# Tuning a minibinder against a Streptomyces SMI1/KNR4 protein

The target was an SMI1/KNR4 family protein from Streptomyces, or possibly one domain of it. Its binding site combined aromatic residues on strands with a short helical stretch and several acidic loops.

Target sequence: MSNDLRELTALCPPPAAPVRPRRAGAAVERTVPDSHRALVDAYGVGCFDEFLWIYGVGAENPHLDIAAATEVTRTILRGKPIPRIRAALAAHGLDTDDLVQWGGTDNGDVLLWVPVGAPDAWPTLIVEAGQLDFALVAESSTRVILGLLTGSLRVRCFPEDFPSERPEFAINPYA

Starting minibinder, 63 residues: MTFSREERKIAKDVLKELKENGRYSKMTSQEIVDLLKDKMGGDYSDDKLYQLYITIWARRNFF

Co-folded model of the target and the binder:
């Protein structure tokens, strides 16, 4: 277990019976960072703080499946006038069709890997619902979650009442 | 477009009630948006409320 994941689990304990995606082949699993696979192994797919959802490869719920969510988001972004995001990606020789979605918020914001360098070093692009603003964070998904939940990472498009004082993880906070 | 925790809780509670009382399957998306507009107040557009509803609804249906 990484130090980042240990710190996150101390802050926000995993569920006793995680809903773990899978049974995709090893090649599909190699398309995501090892740190994210460890995160999903600990928590399963679900929701931090009734707001921030984490996705997994092969999740039964297609809205929490990385491949399915990625295709929906890529389709949306192709049709949007987002020259600042395109310029940021072009600096790395990438376009929006290279992005991979690992999370989302209950306000419709998306959290995407920018696949530059080694997978565990991929930064996260956070795009506001409606694509009016974005943040590029040079941190893994685990580190981004930890920063958001502690308040050490502030994203302008997130509501002022996030994070709560005692964030919790739930498989489905709407059940 | 940012919804507060309180606004999202109102939307979640409305949708949960509609599921529990059996009304959800008998309502159009526009009827659900109209109900959310009535319950949440504020000046949110139909498009914003529709996006919120779909986000909550999609996740709920697959757990």
């Amino acid at each position: 277990m990484s130090n980042d994941l240990r710190e996150l689990t101390a802050l926000c304990p995993p569920p006793a019976a995680p809903v773990r995606p899978r049974r995709a082949g090893a090649a599909v699993e190699r398309t995501v960072p090892d740190s994210h696979r460890a995160l999903v192994d600990a928590y399963g797919v679900g929701c931090f703080d009734e707001f921030l959802w984490i996705y997994g490869v092969g999740a039964e719920n297609p809205h929490l499946d990385i491949a399915a969510a990625t295709e929906v988001t890529r389709t949306i972004l192709r049709g949007k006038p987002i020259p600042r995001i395109r310029a940021a990606l072009a600096a790395h020789g990438l376009d929006t069709d290279d992005l991979v979605q690992w999370g989302g918020t209950d306000n419709g914001d998306v959290l995407l890997w920018v696949p530059v360098g080694a997978p565990d070093a991929w930064p996260t692009l956070i795009v506001e619902a409606g694509q009016l603003d974005f943040a590029l964070v040079a941190e893994s998904s685990t580190r981004v979650i930890l920063g958001l939940l502690t308040g050490s990472l502030r994203v302008r498009c997130f509501p002022e009442d996030f994070p709560s004082e005692r964030p919790e993880f739930a498989i489905n906070p709407y059940a | 477009m940012t919804f507060s925790r309180e606004e999202r809780k109102i939307a979640k509670d409305v949708l949960k009630e509609l599921k529990e009382n059996g009304r959800y399957s008998k309502m159009t998306s526009q009827e659900i948006v109209d109900l959310l507009k009535d319950k949440m107040g504020g000046d949110y557009s139909d498009d914003k409320l529709y996006q919120l509803y779909i986000t909550i609804w999609a996740r709920r249906n697959f757990f």

In the starting complex, the binder's opening loop lay against target Asn107, Cys157 and Pro159. Its first helix presented positive charges to target Asp49 and Asp106, while its third helix and tail reached target Trp53, Tyr55, His63 and Tyr174.

All structures and outcomes here were computed, not measured in a lab. Each step mutated the best design so far, called the reference, and only improvements were carried forward.

## 1. F63M

The binder bearing F63M was predicted to stick about as well as the reference. Phe63, the binder's last residue, had rested on target Trp53, Leu64, Ile171 and Asn172, whereas methionine found no lasting partner. That packing apparently contributed little.

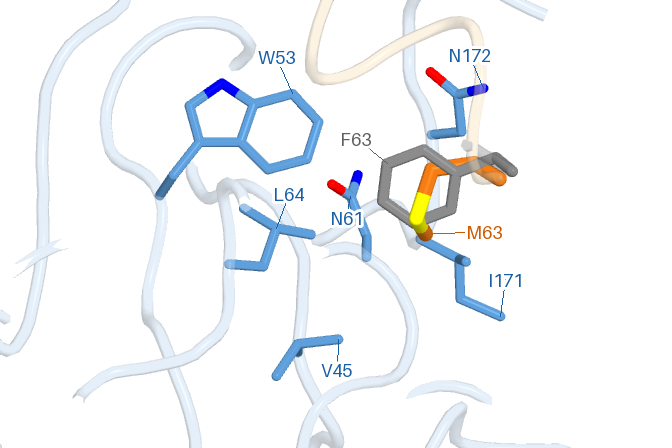
F63M, with the old side chain gray, the new one orange and target residues, including Trp53 and Leu64, blue. Only one of the repeated predictions is pictured each time, with dashes for its possible hydrogen bonds; the text follows the consensus of the predictions, so the two can differ.

## 2. R8Q

Predicted affinity following R8Q turned out lower. In the first helix, Arg8 had lain against target Phe51 and Asp106. Glutamine kept Phe51 and hydrogen-bonded to target Asn107, but left Asp106. A long, positive side chain may suit this acidic neighborhood better.

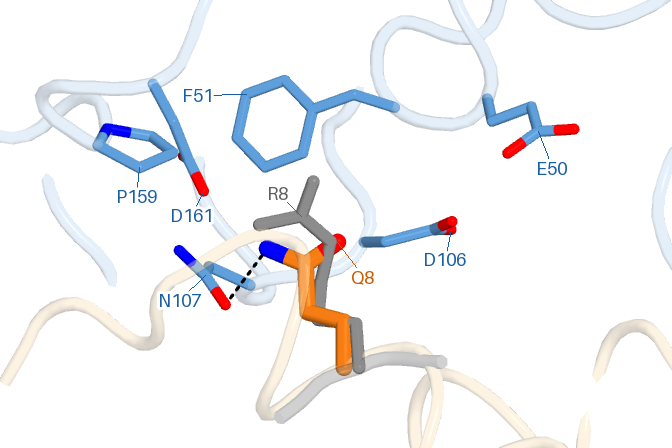
R8Q beside target Phe51, Asp106 and Asn107.

## 3. F3Y+R5D+L52F

For F3Y+R5D+L52F, the computed verdict was strongly detrimental. The binder could no longer be placed reliably. Its Arg5 had formed a salt bridge with target Asp49, so aspartate there plausibly brought repulsion, though the changes near target Asn107 and Asp106 may also have mattered.

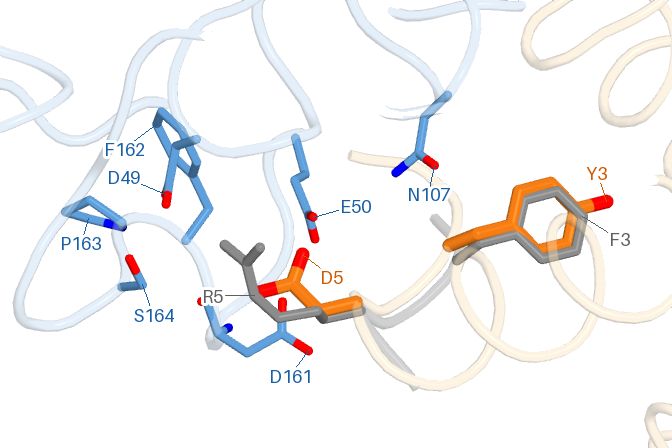
R5D and F3Y laid onto the earlier design's pose, near target Asp49, Asn107 and Asp161.

## 4. R5L+K12F+F62A

Under R5L+K12F+F62A, modelled affinity moved sharply downward, and no trustworthy binding arrangement emerged. The mutations removed the charges that paired with target Asp49 and Asp106, along with the ring that lay on target Asn61, Pro62 and His63. Their individual costs could not be separated.

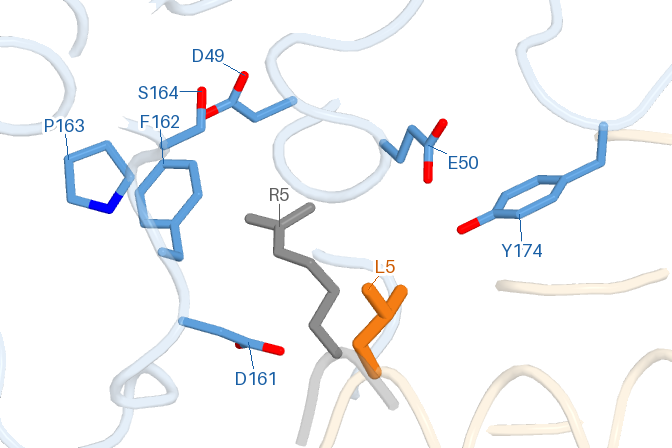
R5L near target Asp49, Glu50 and Asp161.

## 5. T2I

The binder bearing T2I was predicted to stick better, and it became the reference. Threonine had hydrogen-bonded to the backbone of target Cys157 and touched Pro159; isoleucine packed against both, suggesting that this patch favors a nonpolar partner. Far away, binder Arg59 shifted from target Trp53 and Tyr55 toward His63.

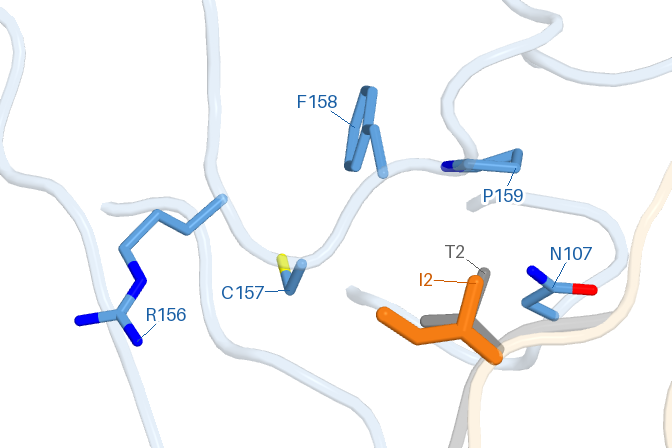
T2I beside target Cys157, Phe158 and Pro159.

## 6. F3Y

Computed affinity following F3Y was essentially unchanged. Binder Phe3 had made a backbone hydrogen bond to target Asn107, and tyrosine leaned against that residue instead. The added hydroxyl offered no evident advantage, and phenylalanine stayed.

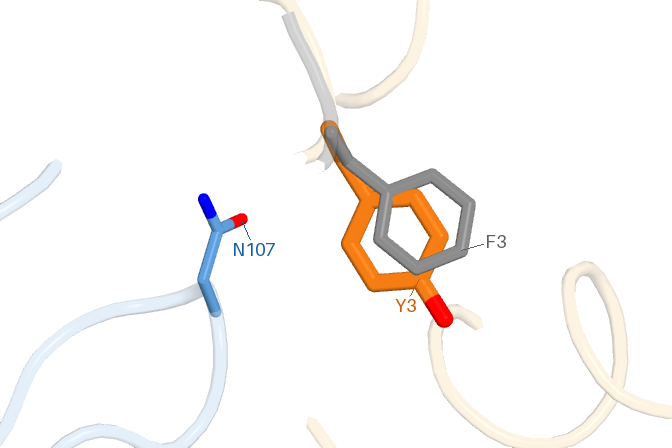
F3Y beside target Asn107.

## 7. R5L+E6D+K12L

The prediction for R5L+E6D+K12L was strongly unfavorable, with no dependable placement on the target. Leucines could not reproduce the salt bridges from binder Arg5 and Lys12 to target Asp49 and Asp106. That seemed a likelier cause than shortening binder Glu6, which had only grazed target Asp161.

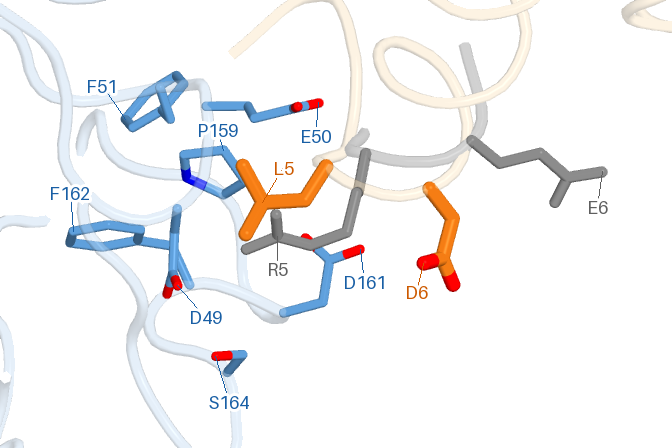
R5L and E6D near target Asp49, Glu50 and Asp161.

## 8. V33A+A58N+F63A

Under V33A+A58N+F63A, predicted affinity rose, and all three mutations were kept. Binder Asn58 packed against target His63, where alanine had made a backbone hydrogen bond. Position 33, in the second helix, had no stable target contact either way, and position 63 lost only a faint touch on target Asn61. Binder Arg59 returned to target Trp53 and Tyr55, which may have helped, but no single mutation could be credited.

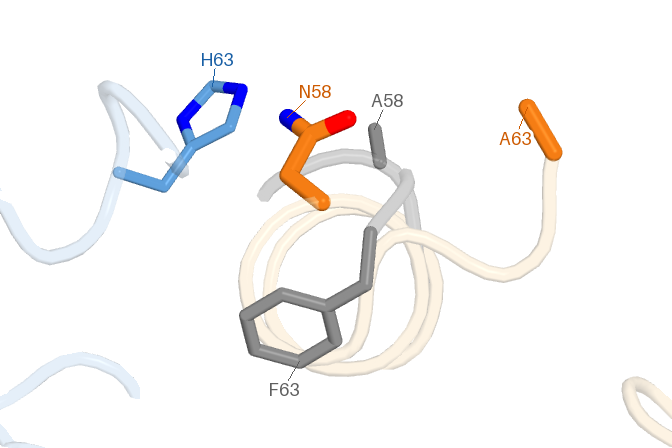
F63A and A58N near target His63, with the old binder laid onto the new pose.

## 9. E6D+R8Q+R60K

Modelled affinity following E6D+R8Q+R60K turned out much lower. Binder Arg60 had packed against target Trp53 and Tyr174 and paired with Asp106; lysine, despite its matching charge, held only Tyr174. Binder Gln8 again left target Asp106, while position 6 stayed peripheral. Weaker engagement of that aspartate probably contributed.

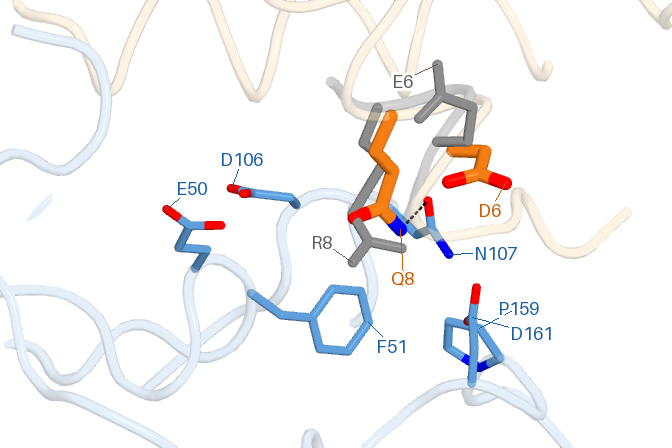
R8Q and E6D with target Phe51, Asp106 and Asp161.

## 10. F3L

For F3L, the computed verdict was detrimental. Leucine preserved the backbone hydrogen bond to target Asn107 but lacked the ring's packing there, and binder Arg59 lost touch with target Leu64. These small changes did not establish a clear cause.

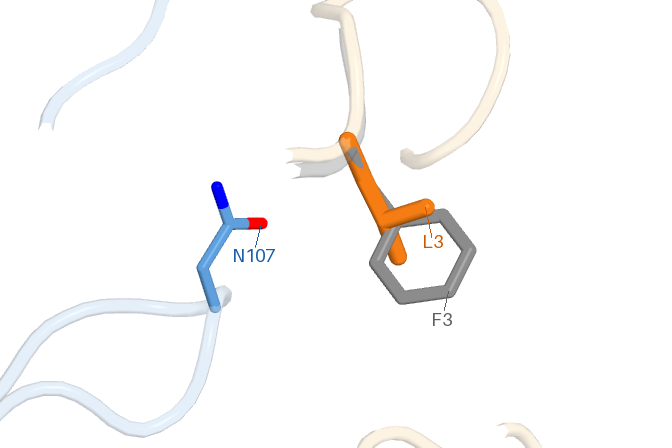
F3L beside target Asn107.

## 11. F3Y+R8K+R60L

Under F3Y+R8K+R60L, expected affinity fell steeply. Binder Tyr3 kept its hold on target Asn107, and Lys8 gained a salt bridge to target Asp106. However, Leu60 gave up target Trp53 and Asp106, and binder Arg59 lost its hydrogen bond to target Tyr55. The losses along the third helix may have outweighed the new charge pair.

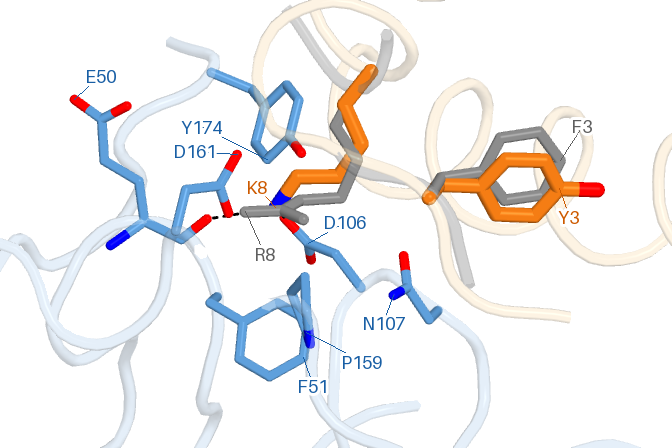
R8K and F3Y near target Glu50, Asp106 and Asn107.

## 12. I2L

The binder bearing I2L was predicted to stick less well than the reference. Leucine left target Cys157 and Pro159 for Asn107, and binder Lys12 and Arg60 lost their salt bridges to target Asp106. Since leucine and isoleucine are similarly greasy but branch differently, shape probably mattered here.

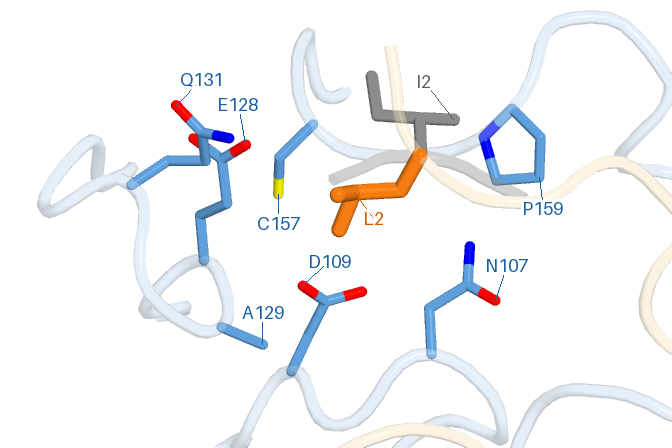
I2L among target Asn107, Cys157 and Pro159.

## 13. F3L+E6D+N61S

Predicted affinity following F3L+E6D+N61S came out far lower. Binder Leu3 lost the hydrogen bond to target Asn107, Asp6 remained marginal, and Ser61 gained a backbone hydrogen bond to the target's own Asn61. Binder Arg60 also released target Trp53 and Asp106, possibly compounding the cost of F3L.

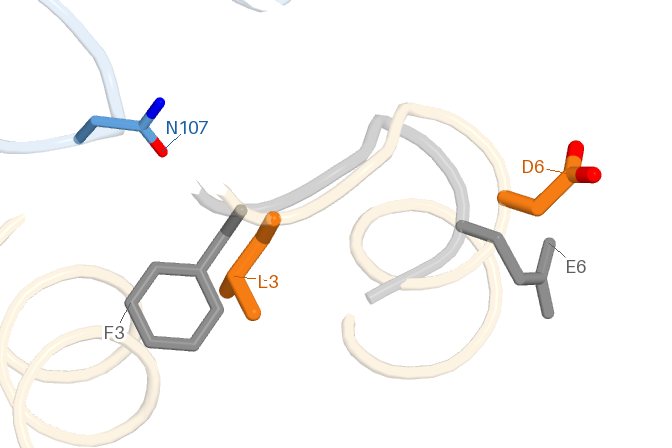
F3L and E6D, shown with target Asn107.

## 14. R59A

For R59A, the modelled verdict was severely detrimental. Binder Arg59 had packed against target Trp53, Leu64 and Gly104, hydrogen-bonded to Tyr55 and the Thr105 backbone, and paired with Asp106. Alanine merely brushed the surface, most likely leaving this partly aromatic, partly polar pocket unfilled.

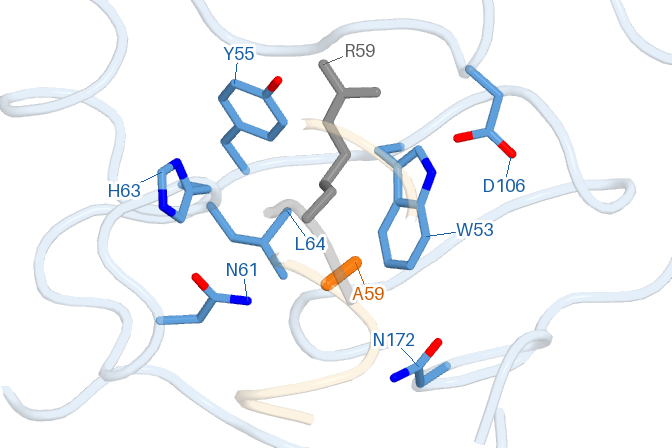
R59A among target Trp53, Tyr55, Leu64 and Asp106.

## 15. F62Y

Under F62Y, computed affinity moved upward, giving a new reference. By this point Phe62, in the binder's tail, only skimmed target Tyr174. Tyrosine settled against target Asn61 and Pro62, so better seating of the ring may explain the gain.

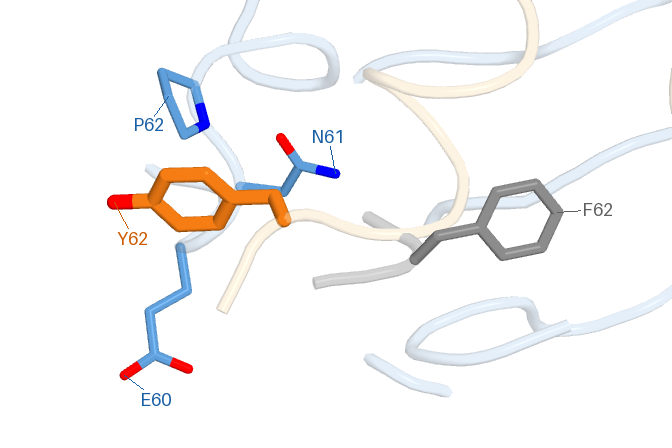
F62Y near target Glu60, Asn61 and Pro62, with the old binder laid onto the new pose.

## 16. R59H

The binder bearing R59H was predicted to hold the target more tightly, and the mutation was kept. Histidine gave up arginine's salt bridge but hydrogen-bonded to target Trp53, Tyr55 and Asp106, while packing against both aromatic rings, Leu64 and Thr105. Together with the alanine result, this suggested that filling the pocket with suitable polar groups mattered more than charge.

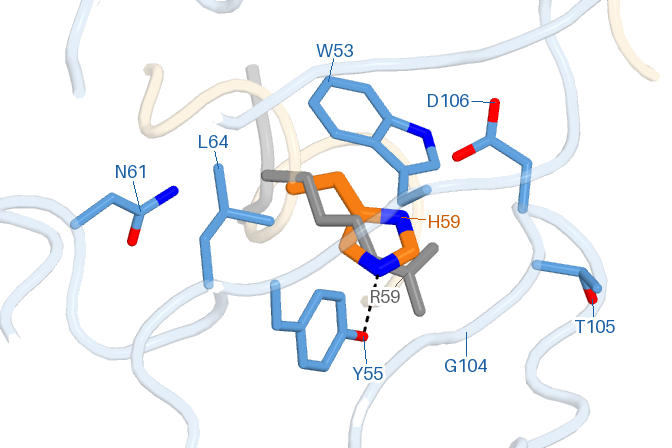
R59H among target Trp53, Tyr55, Thr105 and Asp106.

## 17. I56L

Modelled affinity following I56L stayed about level, so the reference stood. Either side chain, projecting from the third helix, rested on target Asp106. Binder Lys12 lost its bonds to target Glu50 and Asp106, perhaps offset by a new salt bridge from binder Arg5 to that glutamate.

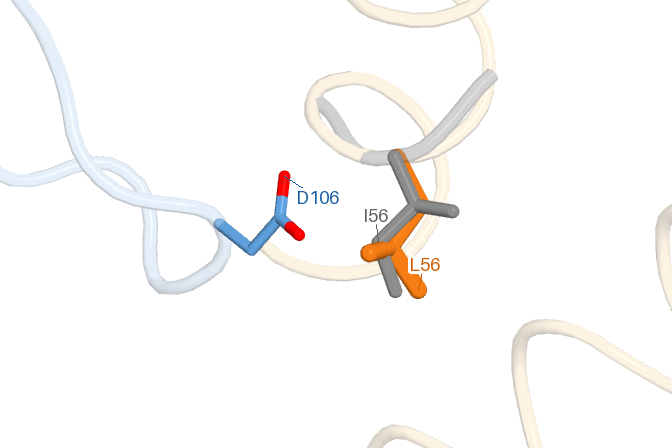
I56L beside target Asp106.

## 18. F3V+R60Y+N61Y

For F3V+R60Y+N61Y, the predicted verdict was beneficial, and all three were carried forward. Binder Tyr60 traded a salt bridge for hydrogen bonds to target Trp53 and Asp106, and extended its packing across Asn172, Pro173 and Tyr174. Binder position 61 switched from target Asn61 to Tyr174, packing against it and bonding to its backbone. Val3 kept only the backbone hydrogen bond to target Asn107. Broader coverage of the target's tail plausibly helped, although no mutation was tested alone.

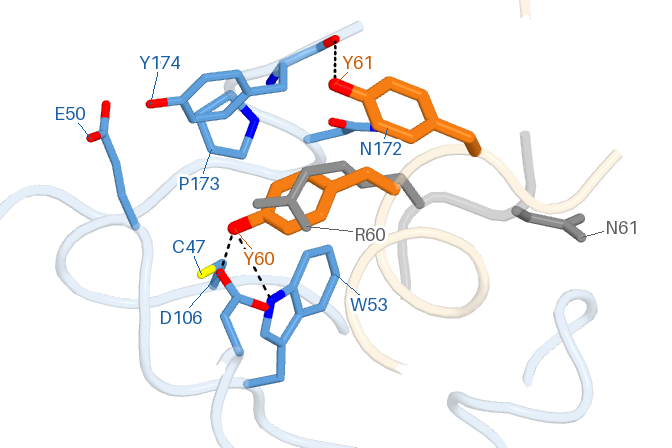
R60Y and N61Y with target Trp53, Asp106, Asn172 and Tyr174.

## 19. L52D

Under L52D, predicted affinity dropped sharply. Both side chains at this third-helix position made only glancing contact with target Asp106 and Asn107, but aspartate placed a negative charge near another, probably causing repulsion. The binder's opening loop also lost contacts with target Cys157 and Asn107.

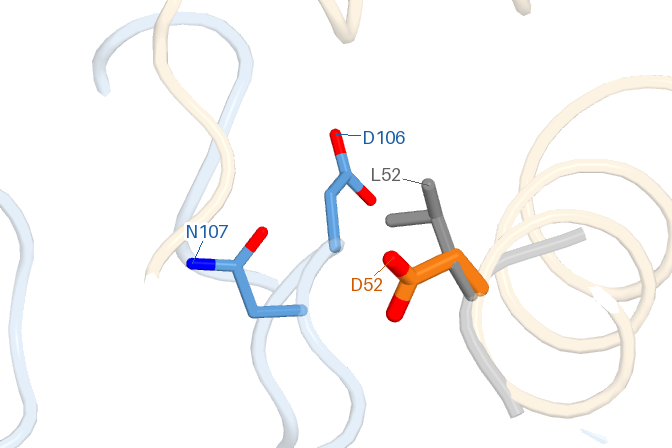
L52D near target Asp106 and Asn107.

## The final design

The best design came from step 18 and carried T2I+F3V+V33A+A58N+R59H+R60Y+N61Y+F62Y+F63A. It was predicted to bind far better than the start, with a confidently modelled interface.

Final sequence: MIVSREERKIAKDVLKELKENGRYSKMTSQEIADLLKDKMGGDYSDDKLYQLYITIWNHYYYA

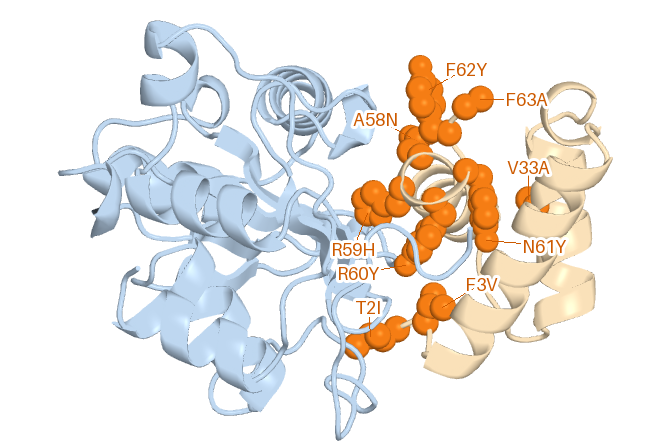
The final complex, with the target pale blue, the binder pale orange and side chains that differ from the start as orange spheres.

## What this target wants

At the center of the site, the predictions favored rings that can also hydrogen-bond. Binder His59 and Tyr60 both engaged target Trp53 and Asp106, with histidine also reaching Tyr55. Around them, binder Tyr61 covered target Tyr174, while Asn58 and Tyr62 met the target stretch from Asn61 to His63. The evidence was cleanest for His59 and Tyr62, each introduced alone.

At the binder's other end, the predictions favored isoleucine at position 2 against target Cys157 and Pro159, with the backbone of position 3 bonded to target Asn107. They also favored keeping Arg5, Arg8 and Lys12 facing the target's acidic loops, although only Arg8 was tested separately.

The choices to avoid, by the same predictions, were alanine at binder position 59, leucine at 2 or 3, glutamine at 8 and aspartate at 52. Lysine or leucine at 60, and any replacement of Arg5 or Lys12, appeared only in combinations predicted to bind much worse. Near this acidic surface, even a position with hardly any contact could be a poor place for negative charge.